# Variants of a minibinder against a putative Arcobacteraceae phage repressor

The target was a putative phage repressor protein from Arcobacteraceae, possibly a single domain of it.

Target sequence: MTAGKRLKKARDYVGLTQSEFAEQFSLKWDKIKNIETETHKLNPDFAEMIEQKYSISGWWLLTGKGDMLLNKDSKLQNETNSNLVNISYFKDTYAAAGAGAINFDKAPMVMAFDKDFLKVQLGITVFKHLHIIHAIGNSMYPTIQTGEMLFVNPFENEEFKIRDKDIYVINTPNGVLVKRIKIHPIKPIYILVSDNPQDEDITLEGDDFKACTIIGRVIGHFNKL

Starting binder sequence: MSEELRRQLRARKEQVRAIIEAQERAGGTGELAEEIRRMKQQLMAGLRVLVPELRRAGPTKEEIFRELQELAEPGEVILVDALAFKIQKLLRE

Computed backbone of the complex, before any changes:
Amino acid sequence: MTAGKRLKKARDYVGLTQSEFAEQFSLKWDKIKNIETETHKLNPDFAEMIEQKYSISGWWLLTGKGDMLLNKDSKLQNETNSNLVNISYFKDTYAAAGAGAINFDKAPMVMAFDKDFLKVQLGITVFKHLHIIHAIGNSMYPTIQTGEMLFVNPFENEEFKIRDKDIYVINTPNGVLVKRIKIHPIKPIYILVSDNPQDEDITLEGDDFKACTIIGRVIGHFNKL
Amino acid sequence: MSEELRRQLRARKEQVRAIIEAQERAGGTGELAEEIRRMKQQLMAGLRVLVPELRRAGPTKEEIFRELQELAEPGEVILVDALAFKIQKLLRE
Repeated sequence: MTAGKRLKKARDYVGLTQSEFAEQFSLKWDKIKNIETETHKLNPDFAEMIEQKYSISGWWLLTGKGDMLLNKDSKLQNETNSNLVNISYFKDTYAAAGAGAINFDKAPMVMAFDKDFLKVQLGITVFKHLHIIHAIGNSMYPTIQTGEMLFVNPFENEEFKIRDKDIYVINTPNGVLVKRIKIHPIKPIYILVSDNPQDEDITLEGDDFKACTIIGRVIGHFNKL
Repeated sequence: MSEELRRQLRARKEQVRAIIEAQERAGGTGELAEEIRRMKQQLMAGLRVLVPELRRAGPTKEEIFRELQELAEPGEVILVDALAFKIQKLLRE
């Protein structure tokens, strides 16, 4: 197993896309891509940064020797059941200070889910790099209630293509929104629709849309009755 | 960088080689775990003496890493990368 394949295995364990993983280290996406495709070497500095952030062995990243995880309890659970999927849980879904709605300053919790549970109970059939966040506010009531866990498929997994009338998590300069996006049939306009009738729609066109970053599509939700 | 410091870096490189070879003999099992742990402790003890001397000599981290790459013979890139990884942990202290 090459260093690039070990980096990919570590990133898959953490549950982040290449773009999300690069952002954790203030790197561009192509830096991660180039290491994973063996175009560039994984250097010792980066291996240490990964170890400090995720408790993944930098020695293993560089040499291939020893265990990948410094914390052995998590490794045993994941290695013994191939029907499990690891999903990153971002328990803080609203403003950390600074640029992001999702707090990337801290590693997410990794939660293991049975694939059959996800399929049967939630209708989820996409498992790669899923995220869990909490809904905040009432803008999507009654479709989504505040405090629900939302299963989010990162926008990168869908090749940055918006599906008309689907629900998205959107990072804006003024905060994180959960909205249904309607695509105008003729003009290059997107309408952020709240399912709550008390809320007004937000029309984005031109530079307004460029100021927003789509985190991903809500593909399932789970309430705590 | 002085020839004595380079000689010390070569010695630490050989310690790294011994650790990797012991890990390979263990084959991913727990066999040799205590011996490997002792070898890693010995490496770190030697580095805790060497790294302050490197700081006083004045080279930047980038210069130290370049010297390590020059010490690598063909097929030794992994050894010097693993050594550089350990050195930079101590440089940050």

All structures and changes in binding were computed predictions, not laboratory measurements.

## Lys86 to Trp, Arg92 to Leu

The first binder mutant, with tryptophan in place of Lys86 and leucine in place of Arg92, ranked far worse than the start, which remained the working design. Lys86 had rested against target Trp59, while Arg92 had formed a salt bridge with target Glu48 and a hydrogen bond with target Gln52. Leucine can form neither, which may explain why no reliable complex was predicted.

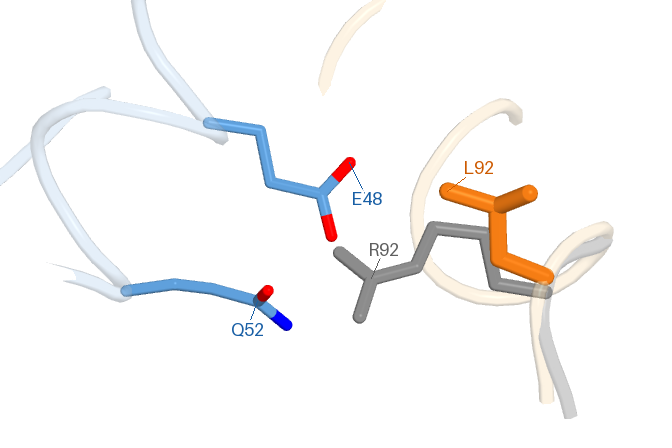
Leucine (orange) in place of binder Arg92 (gray), overlaid on the earlier pose, with target Glu48 and Gln52 (blue). Here and below, any dashes link polar atoms that lie close in one sampled model; only those that persist from model to model count as bonds in the text.

## Glu24 to Trp, Ala82 to Leu, Gln88 to Ala

Tryptophan in place of Glu24, leucine in place of Ala82 and alanine in place of Gln88 together ranked far worse, leaving the binder's placement uncertain. The changes removed the acid paired with target Lys65, enlarged a residue against target Trp59, and deleted the amide hydrogen-bonded to target Glu48 and the Por44 backbone.

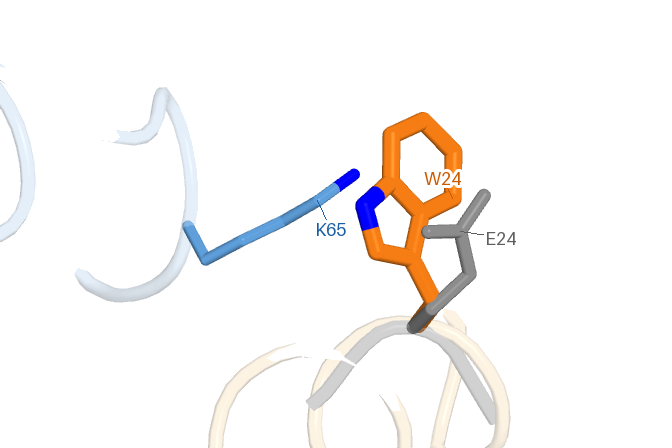
Tryptophan in place of binder Glu24, overlaid near target Lys65.

## Lys89 to Arg, Arg92 to Asn

With arginine in place of Lys89 and asparagine in place of Arg92, the ranking was far worse and no dependable pose emerged. Arginine preserved the charge that Lys89 had offered target Glu51, but the short, neutral asparagine could not replace the salt bridge to target Glu48, a plausible cost.

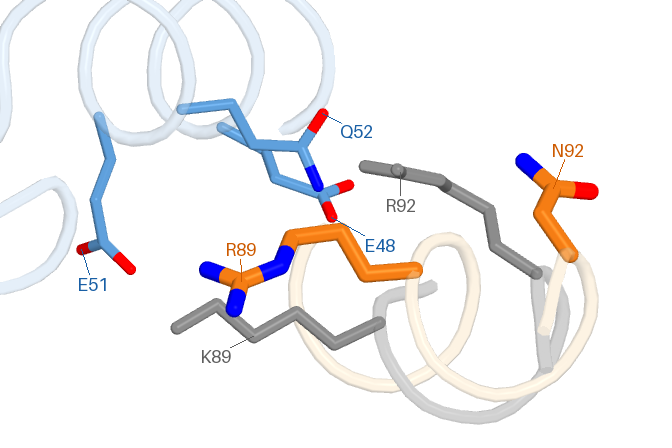
Arginine and asparagine in place of binder Lys89 and Arg92, overlaid near target Glu48, Glu51 and Gln52.

## Ile19 to Val, Arg92 to Ala

A mutant carrying valine in place of Ile19 and alanine in place of Arg92 ranked far worse and could not be placed reliably. Valine shortened a side chain touching target Trp59, and alanine removed the charge facing target Glu48. Every mutant lacking Arg92 had fared badly, suggesting that it mattered, although it was never changed alone.

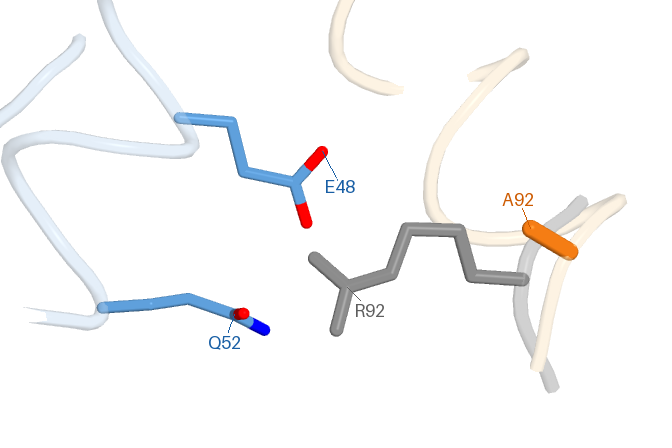
Alanine in place of binder Arg92, overlaid near target Glu48 and Gln52.

## Glu24 to Asp, Asp81 to Glu

Aspartate in place of Glu24 with glutamate in place of Asp81 ranked worse, so the start was retained. Position 24 kept its salt bridge to target Lys65 and also packed against it, while position 81 still paired with target Lys41 and touched target Pro44. These contacts did not explain the decline.

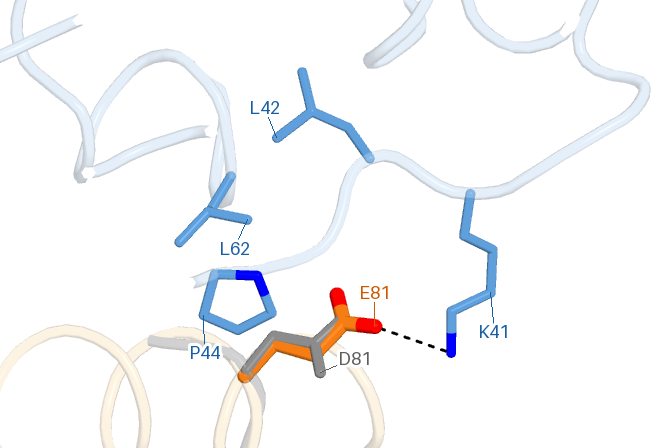
Glutamate in place of binder Asp81, with target Lys41, Pro44 and Leu62.

## Ile20 and Glu24 to Trp

Putting tryptophan in place of both Ile20 and Glu24 gave a far worse ranking and no trustworthy complex. Ile20 had nestled among target Trp59, Thr63 and Lys65. Two bulky rings may have crowded this patch, and the charge pairing with that lysine was also removed.

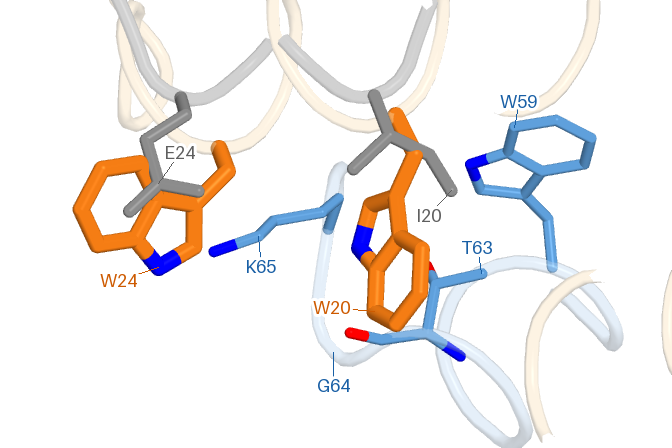
Tryptophans in place of binder Ile20 and Glu24, overlaid near target Trp59, Thr63 and Lys65.

## Gln69 to Tyr, Gln88 to Arg

Tyrosine in place of Gln69 with arginine in place of Gln88 ranked better and became the working design. Arg88 gave up glutamine's hydrogen bonds to target Pro44 and Glu48 and formed a salt bridge with target Asp45, which binder Lys61 ceased to do. Gln69 had only grazed target Lys41, and Tyr69 brushed both that residue and target Pro44. With one salt bridge traded for another, the source of the gain was unclear.

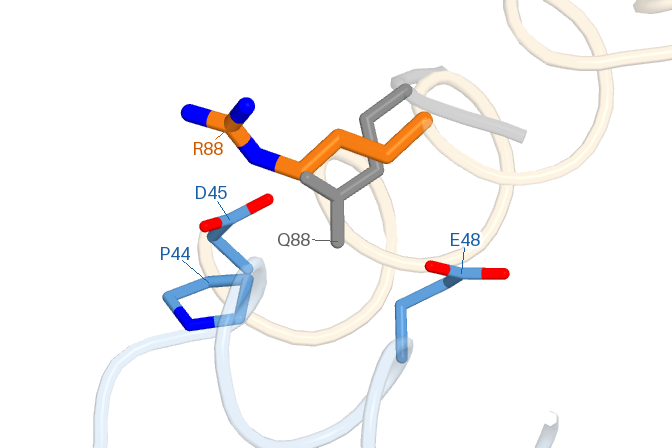
Arginine in place of binder Gln88, with target Pro44, Asp45 and Glu48.

## Glu24 to Trp, Asp81 to His

With tryptophan in place of Glu24 and histidine in place of Asp81, the mutant ranked far worse than the new working design. The original acids had paired with target Lys65 and Lys41, respectively, and losing both negative charges may explain why the pose became uncertain.

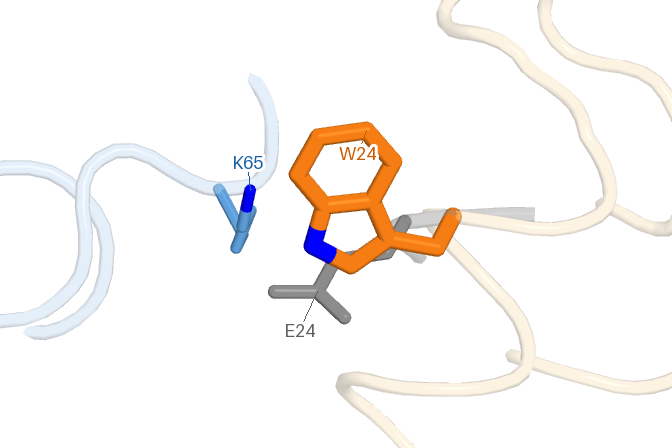
Tryptophan in place of binder Glu24, overlaid near target Lys65.

## Ile19 and Ala82 to Leu

Leucine in place of both Ile19 and Ala82 ranked far worse, with no convincing bound arrangement. Both original residues had lain against target Trp59. Because the replacements stayed hydrophobic, the likelier problem was shape, through altered branching at 19 or extra bulk at 82.

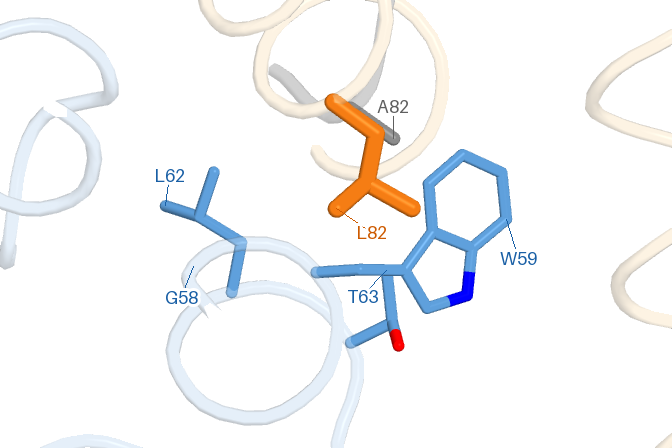
Leucine in place of binder Ala82, overlaid near target Trp59, Leu62 and Thr63.

## Val16 to Met, Tyr69 to Gln, Val77 to Asp

Combining methionine in place of Val16, glutamine in place of Tyr69 and aspartate in place of Val77 produced a far worse ranking. Val16 had packed against target Trp59, whereas the other two had only skimmed the surface at target Lys41. Methionine may have fitted poorly, or aspartate may have destabilized the binder's fourth helix, but the predicted complex was too uncertain to tell.

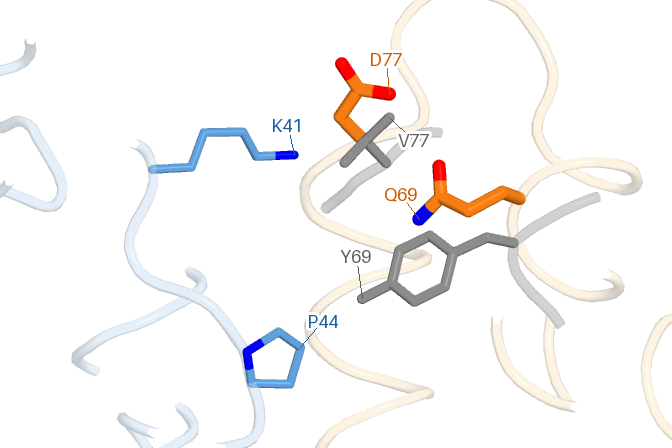
Aspartate and glutamine in place of binder Val77 and Tyr69, with target Lys41 and Pro44.

## Phe65 to Tyr, Arg88 to Gln

The mutant with tyrosine in place of Phe65 and glutamine in place of Arg88 ranked better, and both changes were carried forward alongside Tyr69. Phe65 had made no consistent contact in the working design, whereas Tyr65 lay against target Asp45 and hydrogen-bonded to it, presumably through its added hydroxyl. The restored Gln88 touched target Asp45 and Glu48, and the salt bridge to that aspartate returned from binder position 88 to Lys61. This fuller engagement of the target's carboxylate may have driven the gain.

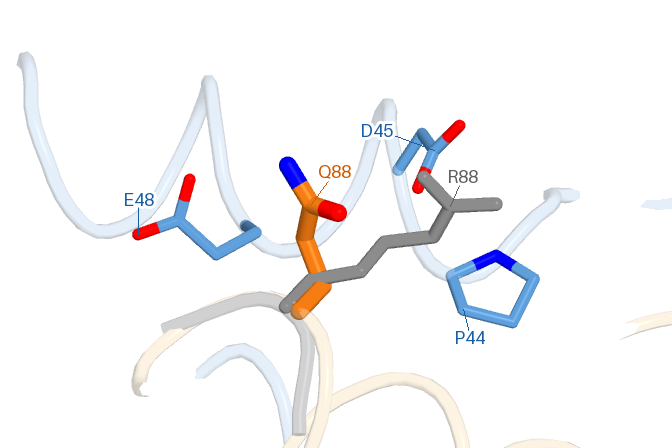
Glutamine in place of binder Arg88, with target Pro44, Asp45 and Glu48.

## Gln23 to Trp, Phe85 to His

Tryptophan in place of Gln23 with histidine in place of Phe85 ranked far worse, and the binding mode was unresolved. Gln23 had hydrogen-bonded to target Trp59, while Phe85 had sat among target Ala47, Glu48, Glu51, Gly58, Trp59 and Leu62. The more polar histidine may have suited this partly hydrophobic site poorly, though losing the glutamine could also have contributed.

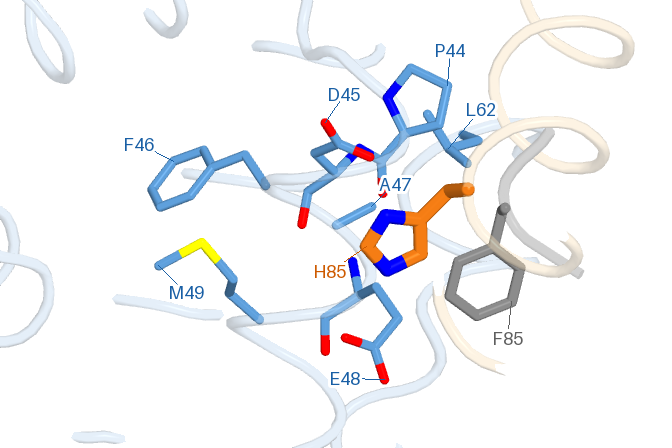
Histidine in place of binder Phe85, overlaid near target Ala47, Glu48 and Leu62.

## Met44 and Tyr65 to Arg, Asp81 to Phe

Arginine in place of both Met44 and Tyr65, plus phenylalanine in place of Asp81, gave a far worse mutant with no reliable pose. The changes removed the tyrosine bonded to target Asp45 and the acid paired with target Lys41. Binder Met44 had lacked a stable target contact, so any effect there may have been indirect.

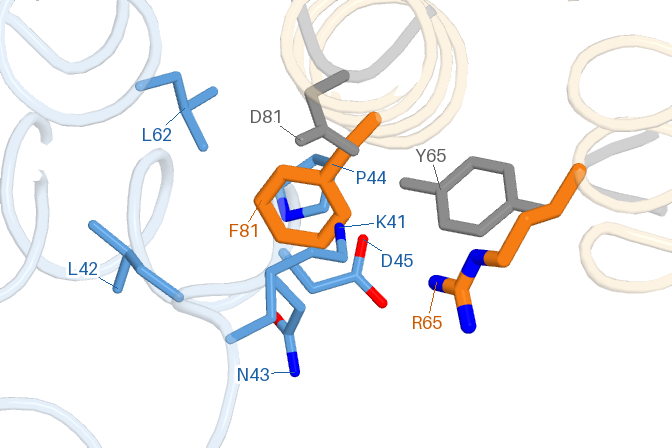
Phenylalanine and arginine in place of binder Asp81 and Tyr65, overlaid near target Lys41, Pro44 and Asp45.

## Glu24 to Asp, Lys40 and Phe85 to Met

Aspartate in place of Glu24, with methionine in place of both Lys40 and Phe85, ranked better and became the working design. Asp24 kept the salt bridge to target Lys65. Met40 reached target Trp59, where lysine had made no lasting contact. Met85 retained most of phenylalanine's neighbors, exchanging target Glu51 for Pro44. Elsewhere, binder Asp81 gained contact with target Leu62, and binder Ile20 lost target Thr63. The flexible, nonpolar methionines may have fitted better around the target's tryptophan, but no change was isolated.

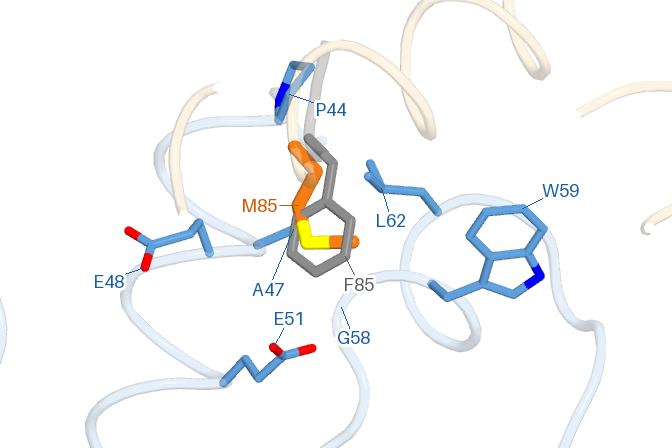
Methionine in place of binder Phe85, with target Pro44, Ala47, Glu48, Trp59 and Leu62.

## Val16 to Trp, Lys61 to Tyr

With tryptophan in place of Val16 and tyrosine in place of Lys61, the mutant ranked far worse and was set aside. Its placement was uncertain, perhaps because the large ring crowded target Trp59 or because tyrosine could not maintain the salt bridge to target Asp45.

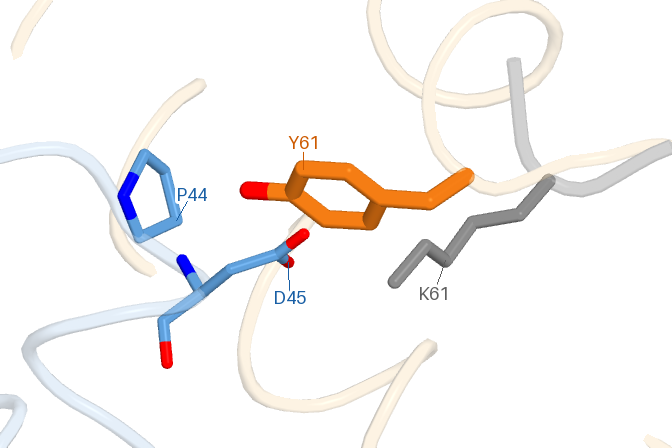
Tyrosine in place of binder Lys61, overlaid near target Pro44 and Asp45.

## The resulting design

The best design carried Asp24, Met40, Tyr65, Tyr69 and Met85. It ranked far better than the start, and its interface was predicted with confidence.

Final binder sequence: MSEELRRQLRARKEQVRAIIEAQDRAGGTGELAEEIRRMMQQLMAGLRVLVPELRRAGPTKEEIYRELYELAEPGEVILVDALAMKIQKLLRE

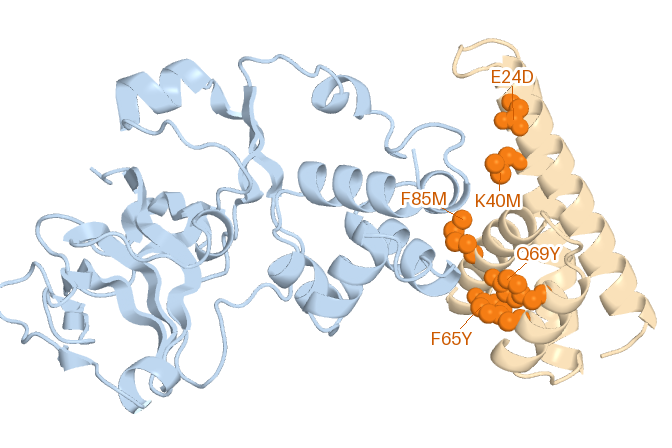
The whole final complex, with the target pale blue, the binder pale orange and side chains differing from the start as orange spheres.

Because every mutant combined changes, preferences at single positions remained inferences. The predictions favored surrounding target Trp59 with nonpolar binder side chains of modest width: Val16, Ile19, Ile20, Met40, a small Ala82 and Met85, supported by a hydrogen bond from Gln23. Around this core they favored complementary charges, with binder acids at 24 and 81 facing target Lys65 and Lys41, and binder Lys61, Lys89 and Arg92 facing target Asp45, Glu51 and Glu48. Tyrosine at binder position 65 supplied a further hydrogen bond to target Asp45.

The predictions disfavored mutants that added bulk at binder positions 16, 20, 23 or 82, reshaped Ile19, put histidine at 85, or removed the charge at 24, 61, 81 or 92.